# Mutating a minibinder against an Algoriphagus outer membrane protein

The target is an Algoriphagus outer membrane protein with a beta-barrel domain.

Target sequence: MCENENLFYCLFIFMNYRPQLIFICLLFSPIVTWSQEFKVGMGIVSGEEKFNNSLIEIDTLSVYEGNLRAEEPRLMLYVQYAHSCGSRFKGTIGAQYYKSYASIFVTTPIEGVPIDSKKVTSLRSNNFEFPIGGSLNLFDINLLKFNLIAGIVPVFSFSSSPHFDEIPDGIDWTQEIVDALNAVETIPKKYHTNYLYGFSLEYWRMGLAFTRNHNFSSISNDYILYGESYSFERKTISNRVTLYYTLVRNNQR

The site spans target residues from Glu48 to Glu72 and from Ser103 to Lys118, a mix of acidic, basic and hydrophobic side chains.

Starting binder, 87 residues: EEFYPDKGGELKFEVNGVRYQFELIDDNLVIAVDIDGEEAVYIVKMPKEKNVKLANRIIERVEGKDIKTFEDFLEFLIELVKEILAE

Predicted structure:
């Protein structure tokens, strides 16, 4: 039984050979007597970001990422393929998508007071997540199941921000401010990895999953302005509630 | 709730539908304000001790102000900063 679990983990871990791994999995599907499941669903992502090195000071400029709106719940789309390995364990691979938003503030001094006022730009991100992990059934009575969930999550984020070719009309900006706002585009990191853990409660084909994601690696690159690099590290913790339905269930047990 | 300036000093609260977040980073008090889904950030650059005093004074007095716009909050903030610098 443990050998089958190790095999599925090995296949999932070597995602760099996805076409070959997908082809191999398809070839073994008719031979394997274990059930396979395909699930679809929707969820809510609620982020909690901790401030670490989020404030950069460059002469009279300060650069800061706002966090208040990053905590707003975001709709997530969810699909998952699961393949049984024994009676209690399923190997899982999935795809998830949600949009996120961040405000980056460049602040400069107000004359006569020690208060910096803001200029703002935004990062809008499309987040594509590919969780790879497992589900362990702890409790199975009639149609009701309770499962523990764990995995690792490659994340691909595609971010955009406004770019200013000129100082906007009617706005009291300097070229230094424009350059600082445009440099925000250096911050987004296209790839990082999370880990997740949680549980699910499933009745027949309907289920609720409660998961928590933490980043393994920084989700940001350095902020680069005029050839100088400034550390802009972020940590993320997100909580997710997913409602799913099992569309396909191949019962070979 | 009082603001405490130990490492990672941070406070989030809501008054009259306006959300606030304070973060003290060295001698910088970062004040984030969310009004109707829009966010603004103000950074007050005073000695840490004065910024702790400022943060607590904001908490004490902001409910009595009718903060509806970011300009309202900025005027309130400037008034308090000038008050503290005069002490």
């Amino acid at each position: 039984m443990c050998e089958n679990e190790n095999l599925f983990y090995c296949l999932f871990i070597f995602m760099n050979y996805r076409p070959q791994l997908i082809f191999i999995c398809l070839l073994f599907s008719p031979i394997v007597t274990w059930s396979q499941e395909f699930k679809v669903g929707m969820g809510i992502v609620s982020g909690e970001e901790k401030f670490n090195n989020s404030l950069i000071e460059i002469d009279t400029l300060s650069v800061y990422e706002g966090n208040l709106r990053a905590e707003e719940p975001r709709l997530m789309l969810y699909v998952q393929y699961a393949h049984s390995c024994g009676s209690r364990f399923k190997g899982t691979i999935g795809a998830q998508y949600y949009k996120s938003y961040a405000s980056i503030f460049v602040t400069t001094p107000i004359e006569g007071v020690p208060i910096d006022s803001k200029k703002v730009t935004s990062l809008r991100s499309n987040n594509f997540e590919f969780p790879i992990g497992g589900s362990l059934n702890l409790f199975d009575i009639n149609l009701l199941k309770f499962n523990l969930i764990a995995g690792i999550v490659p994340v691909f984020s595609f971010s955009s921000s406004p770019h200013f070719d000129e100082i906007p009309d009617g706005i009291d900006w300097t070229q230094e401010i424009v350059d600082a706002l445009n440099a925000v585009e250096t911050i987004p990191k296209k790839y990082h990895t999370n880990y997740l853990y949680g549980f699910s409660l499933e009745y027949w084909r309907m289920g609720l999953a409660f998961t928590r994601n933490h980043n393994f690696s920084s989700i940001s690159n350095d902020y680069i302005l005029y050839g100088e690099s400034y550390s802009f590290e972020r940590k993320t913790i997100s909580n997710r509630v997913t409602l799913y339905y099992t569309l396909v269930r191949n019962n070979q047990r | 709730e009082e603001f405490y300036p130990d490492k990672g000093g941070e406070l989030k609260f809501e008054v009259n539908g306006v959300r606030y977040q304070f973060e003290l980073i060295d001698d910088n008090l970062v004040i984030a304000v969310d009004i109707d889904g829009e966010e603004a950030v103000y950074i007050v650059k005073m000695p840490k001790e004065k910024n702790v005093k400022l943060a607590n004074r904001i908490i004490e007095r902001v409910e009595g102000k009718d903060i509806k716009t970011f300009e309202d909050f900025l005027e309130f903030l400037i008034e308090l900063v000038k008050e503290i610098l005069a002490e």

All structures and binding outcomes here are computed, not measured. Each design mutates the reference, meaning the best binder so far, initially the starting sequence.

## Design 1

What does V30I/A40S, in binder strands 3 and 4, do?

Prediction: Binding is essentially unchanged. Ile30 keeps valine's contact with target Tyr64 and also reaches Leu55, while Ser40 only grazes target Lys118, against which alanine packed. A small gain and loss may cancel. The reference stays.

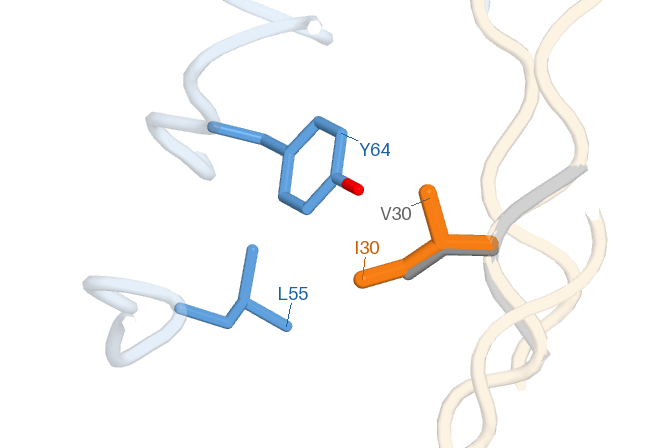
V30I beside target Leu55 and Tyr64, with the old side chain gray, the new one orange and target residues blue. Here and below, any dashes link polar atoms that lie close in one sampled model; only those that persist from model to model count as bonds in the text.

## Design 2

How does V41L/L85M, in strand 4 and helix 2, fare?

Prediction: It underperforms in silico. Leu41 still meets target Tyr64 and Phe105, and Met85 still meets target Pro114. Binder Glu39 stops packing against target Leu68, but the contacts offer no clear explanation.

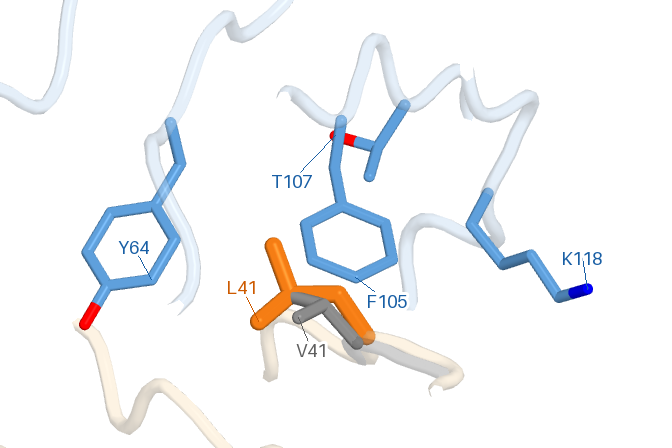
V41L with target Tyr64 and Phe105.

## Design 3

What follows from E39R/K82R, in strand 4 and helix 2?

Prediction: The pair is predicted to weaken binding. Glu39 hydrogen-bonded to the target's Leu68 backbone and lay against Leu68, Arg69 and Phe105. Arg39 retains only Phe105 and bonds to target Ser103 instead; a positive charge may sit poorly near target Arg69. Binder Arg82 also loosens its hold on target Val113.

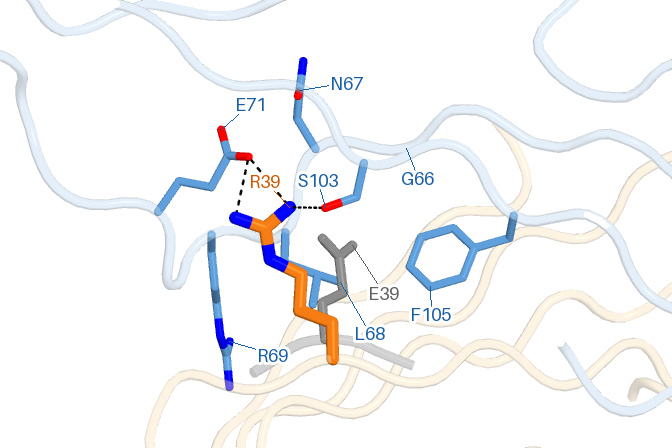
E39R with target Leu68, Arg69, Ser103 and Phe105.

## Design 4

Where does Q21E/E39L, in strands 2 and 4, leave the binder?

Prediction: It comes out behind. Leu39 preserves glutamate's packing, but its side chain cannot hydrogen-bond. Glu21, previously a glutamine at the fringe, picks up a bond to the target's Leu68 backbone as positions 19 and 39 lose theirs, apparently a poor trade.

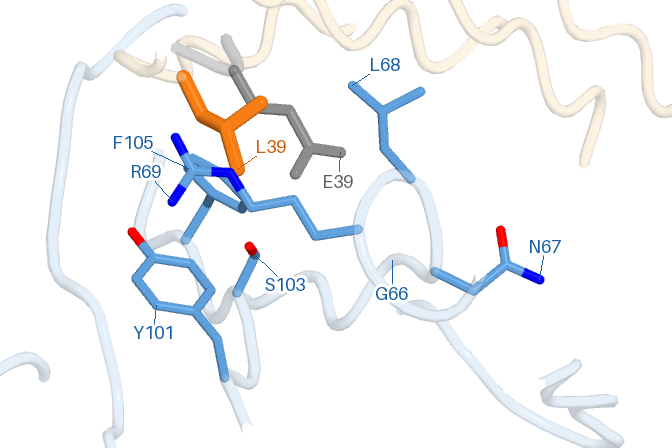
E39L with target Leu68, Arg69 and Phe105.

## Design 5

What is the effect of K12E/N28L, in strands 1 and 3?

Prediction: These mutations are predicted to destabilize the complex. Reversing the charge of Lys12 removes its salt bridge to target Glu71. Leu28 gives up asparagine's hydrogen bond to target Glu57 and packing on Leu55, and binder Lys45 loses its links to target Glu57 and Ser62. Either mutation could be responsible.

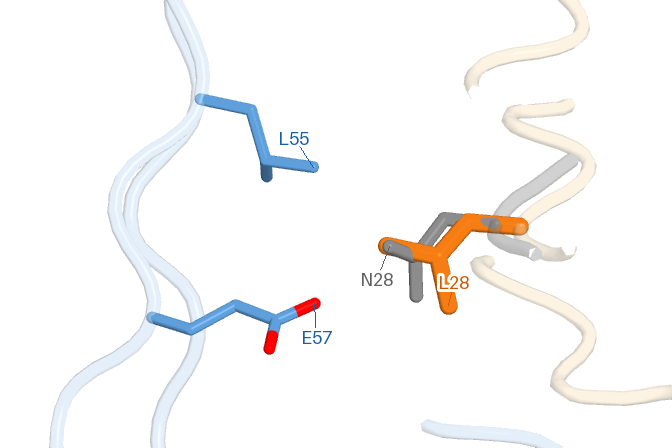
N28L with target Leu55 and Glu57.

## Design 6

How does E10I/K45Y, in strand 1 and the loop after strand 4, compare?

Prediction: It underperforms the reference in silico. Tyr45 hydrogen-bonds to target Ser62 and Asp116, but cannot reproduce lysine's salt bridges to Glu57 and Asp116. Ile10 adds packing on target Glu49 where there was no steady contact, which seems insufficient compensation.

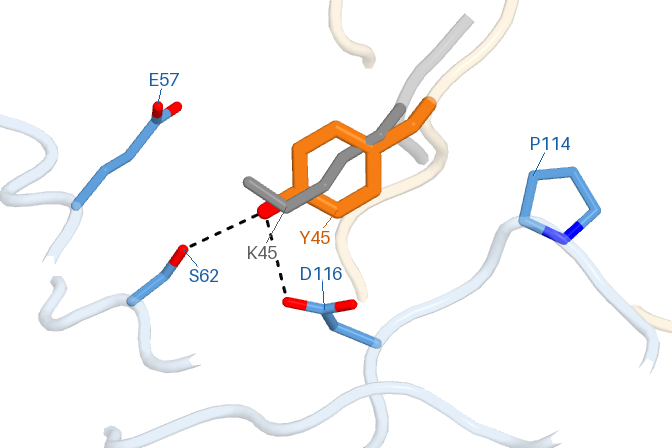
K45Y with target Glu57, Ser62, Pro114 and Asp116.

## Design 7

What happens with R19Q/E23Y, both in strand 2?

Prediction: Modelled binding weakens. Tyr23 keeps glutamate's hydrogen bond to target Tyr64 and adds packing. Neutral, shorter Gln19 loses arginine's salt bridge to target Glu72 and its bond to the Leu68 backbone, making it the likelier cause.

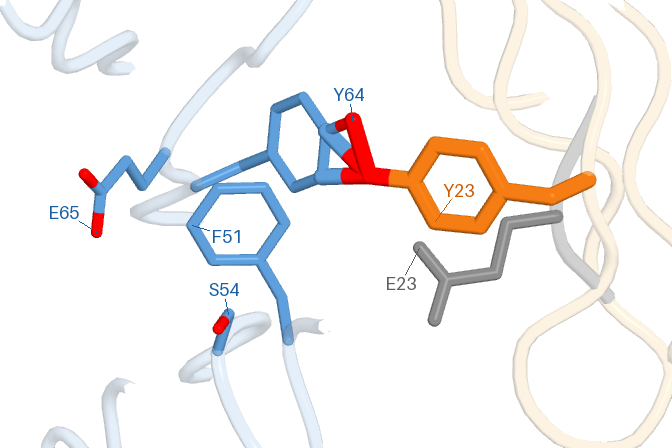
E23Y with target Phe51, Ser54 and Tyr64.

## Design 8

And R19F/I43H, in strands 2 and 4?

Prediction: This design falls behind, and the binder shifts position. Phe19 finds no steady partner. His43 keeps the backbone hydrogen bond to target Asp116 but loses isoleucine's packing on Thr107. Binder Ile25 and Val30 also leave target Leu55 and Tyr64, so the cost may be widely spread.

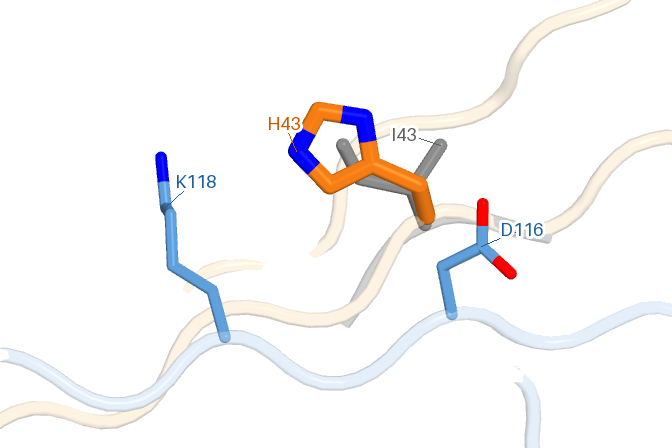
I43H near target Asp116 and Lys118, with the old binder laid onto the new pose.

## Design 9

What does R19K/V41N, in the same strands, bring?

Prediction: It is predicted to weaken binding greatly. Lys19, though positive, keeps none of arginine's contacts. Asn41 leaves target Tyr64 and Phe105 for Lys118; a polar amide plausibly suits those rings less than valine does.

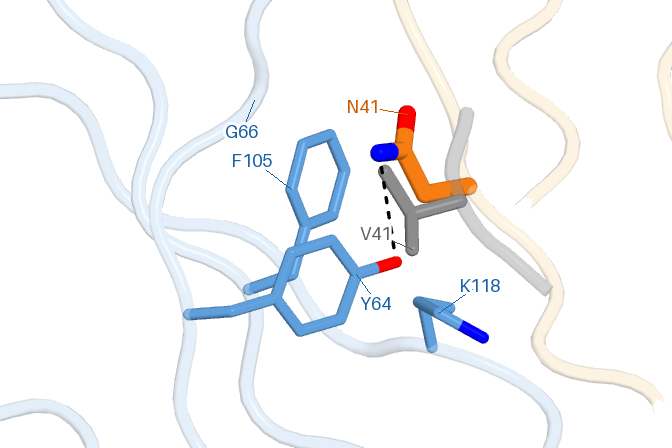
V41N with target Tyr64, Phe105 and Lys118.

## Design 10

How does the complex respond to E23I/D34Y, in strands 2 and 3?

Prediction: The pair is predicted to strengthen binding. Asp34 touched target Leu68 but placed a negative charge near Glu72. Tyr34 removes that repulsion, hydrogen-bonds to Glu72 and packs against Leu68, Arg69 and Glu72. Binder Arg19 gains a salt bridge to target Glu71. Ile23 sheds the hydrogen bond to target Tyr64 and makes only glancing contacts, so tyrosine is the likelier contributor, though it is not tested alone. Both mutations carry forward into the new reference.

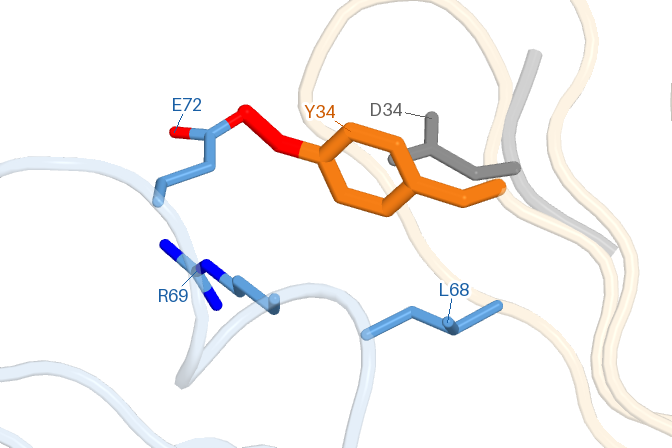
D34Y with target Leu68, Arg69 and Glu72.

## Design 11

What comes of A40D/V44F, both in strand 4?

Prediction: It outperforms the reference in silico. Asp40 adds a salt bridge to target Lys118, where alanine only packed, and the larger Phe44 rests on target Ile115, which valine scarcely reached. Binder Val41 gains a backbone hydrogen bond to Lys118, while the backbone bonds to target Pro114 and Asp116 disappear. The new charge pairing and packing appear to outweigh these losses. This design becomes the reference.

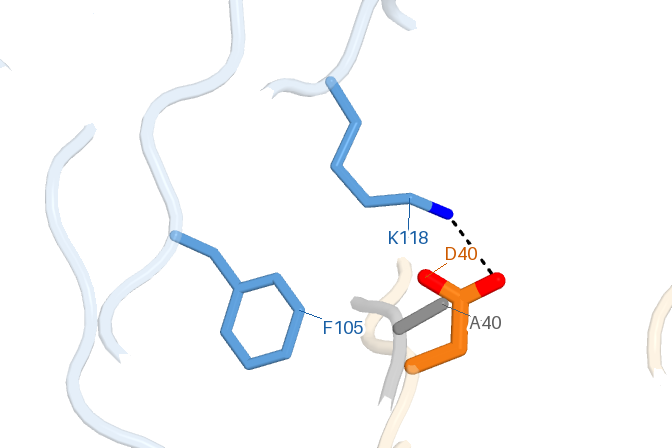
A40D with target Phe105 and Lys118.

## Design 12

How does E39Y/L74Y, in strand 4 and helix 2, perform?

Prediction: It comes out far behind, with no reliable binding arrangement to inspect. In the reference, Glu39 hydrogen-bonds to the target backbone at Asn67, Leu68 and Arg69, and Leu74 contacts target Ile115. A bulky ring might disrupt either spot.

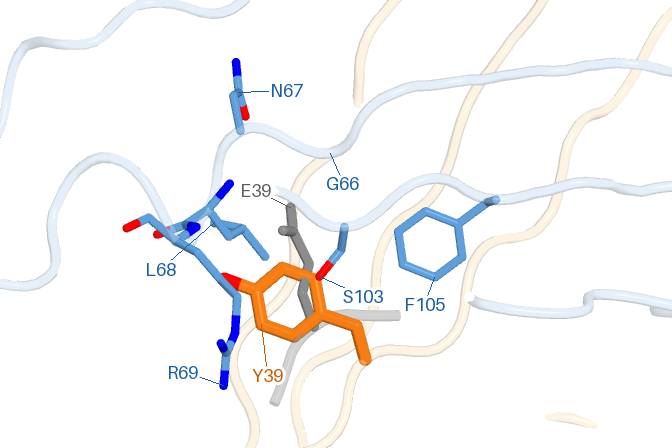
E39Y with target Asn67, Leu68, Arg69 and Phe105.

## Design 13

What do the adjacent mutations D40A/V41I do?

Prediction: They are predicted to destabilize the complex sharply. Ala40 loses both the salt bridge and the packing with target Lys118. Ile41 still touches target Tyr64 and Phe105 and adds Thr107, but its backbone bond to Lys118 is gone. Releasing this lysine is a plausible cause, although isoleucine's extra bulk may also matter.

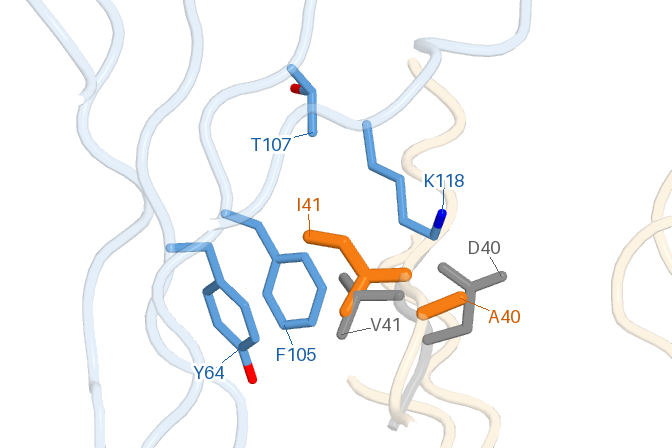
V41I and D40A with target Tyr64, Phe105, Thr107 and Lys118.

## Design 14

What about D40N/F44L, again in strand 4?

Prediction: Computed binding weakens. Asn40 has aspartate's shape without its charge, so it packs against target Lys118 but forms no salt bridge. Binder Val41 loses its backbone bond there too. Leu44 still contacts target Ile115, pointing to the missing charge, though the smaller side chain could contribute.

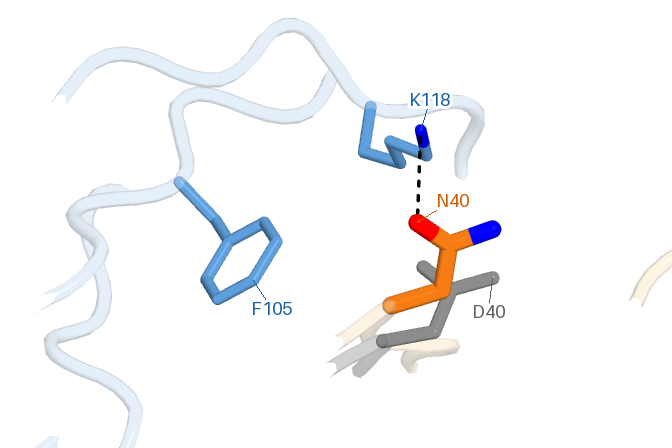
D40N with target Phe105 and Lys118.

## Design 15

How does E10M/K12R, in strand 1, turn out?

Prediction: It underperforms by a wide margin in silico. Glu10 lies against target Phe51 in the reference, whereas Met10 has no steady contact. Arg12 keeps lysine's salt bridge to target Glu71 and adds one to Glu49, but binder Arg19 loses Glu71. The arginines may compete, though the contacts hardly explain so large a drop.

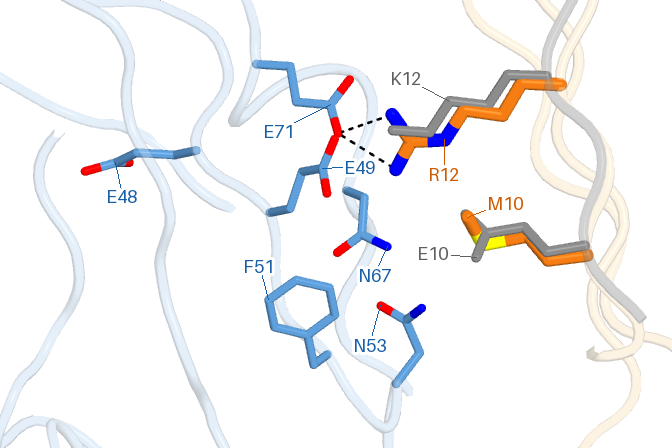
K12R and E10M with target Glu49, Phe51 and Glu71.

## Design 16

What results from R19K/V30L, in strands 2 and 3?

Prediction: The design lands far behind the reference. Lys19 pairs with target Glu72 instead of Glu71, while Leu30, like valine, touches target Tyr64. Binder Asn28, Val41 and Tyr42 lose links to target Glu57, Lys118 and Ile115, respectively. Despite gains elsewhere, these conservative swaps seem to unsettle the wider interface.

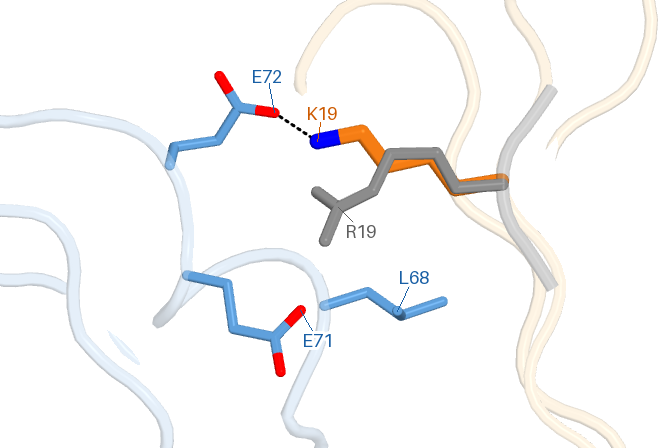
R19K with target Leu68, Glu71 and Glu72.

## What this target wants

Design 11 is the best overall. It carries E23I/D34Y/A40D/V44F and comes out far ahead of the start in the prediction, with a confidently modelled interface.

Final binder: EEFYPDKGGELKFEVNGVRYQFILIDDNLVIAVYIDGEEDVYIFKMPKEKNVKLANRIIERVEGKDIKTFEDFLEFLIELVKEILAE

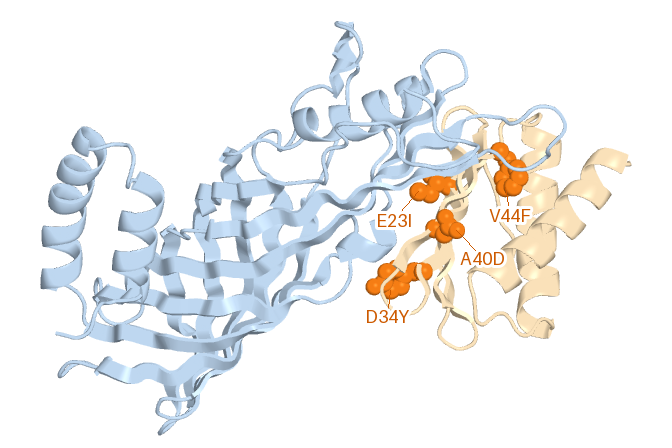
The final complex, with the target pale blue, the binder pale orange and side chains that differ from the start as orange spheres.

Because mutations come in pairs, single-position preferences remain inferences. The predictions favor complementary charges: binder Lys12 and Arg19 facing target Glu71, Lys45 facing target Glu57, and Asp40 facing target Lys118. They also favor binder Glu39 and Asn28 as hydrogen-bond partners for the target's Asn67–Arg69 backbone and Glu57, respectively.

For packing, they favor compact binder Val30 and Val41 against target Tyr64, with Val41 also on Phe105. Larger rings suit two other spots: binder Tyr34 over target Leu68, Arg69 and Glu72, and binder Phe44 on target Ile115, alongside the binder's Tyr42, Leu74 and Leu77.

The predictions discourage an acid at binder position 34, losing the charge at 12, 40 or 45, and replacing Arg19, Glu39 or Val41. Every design that changes one of those last three residues is predicted to bind more weakly, even when the substitute is chemically similar.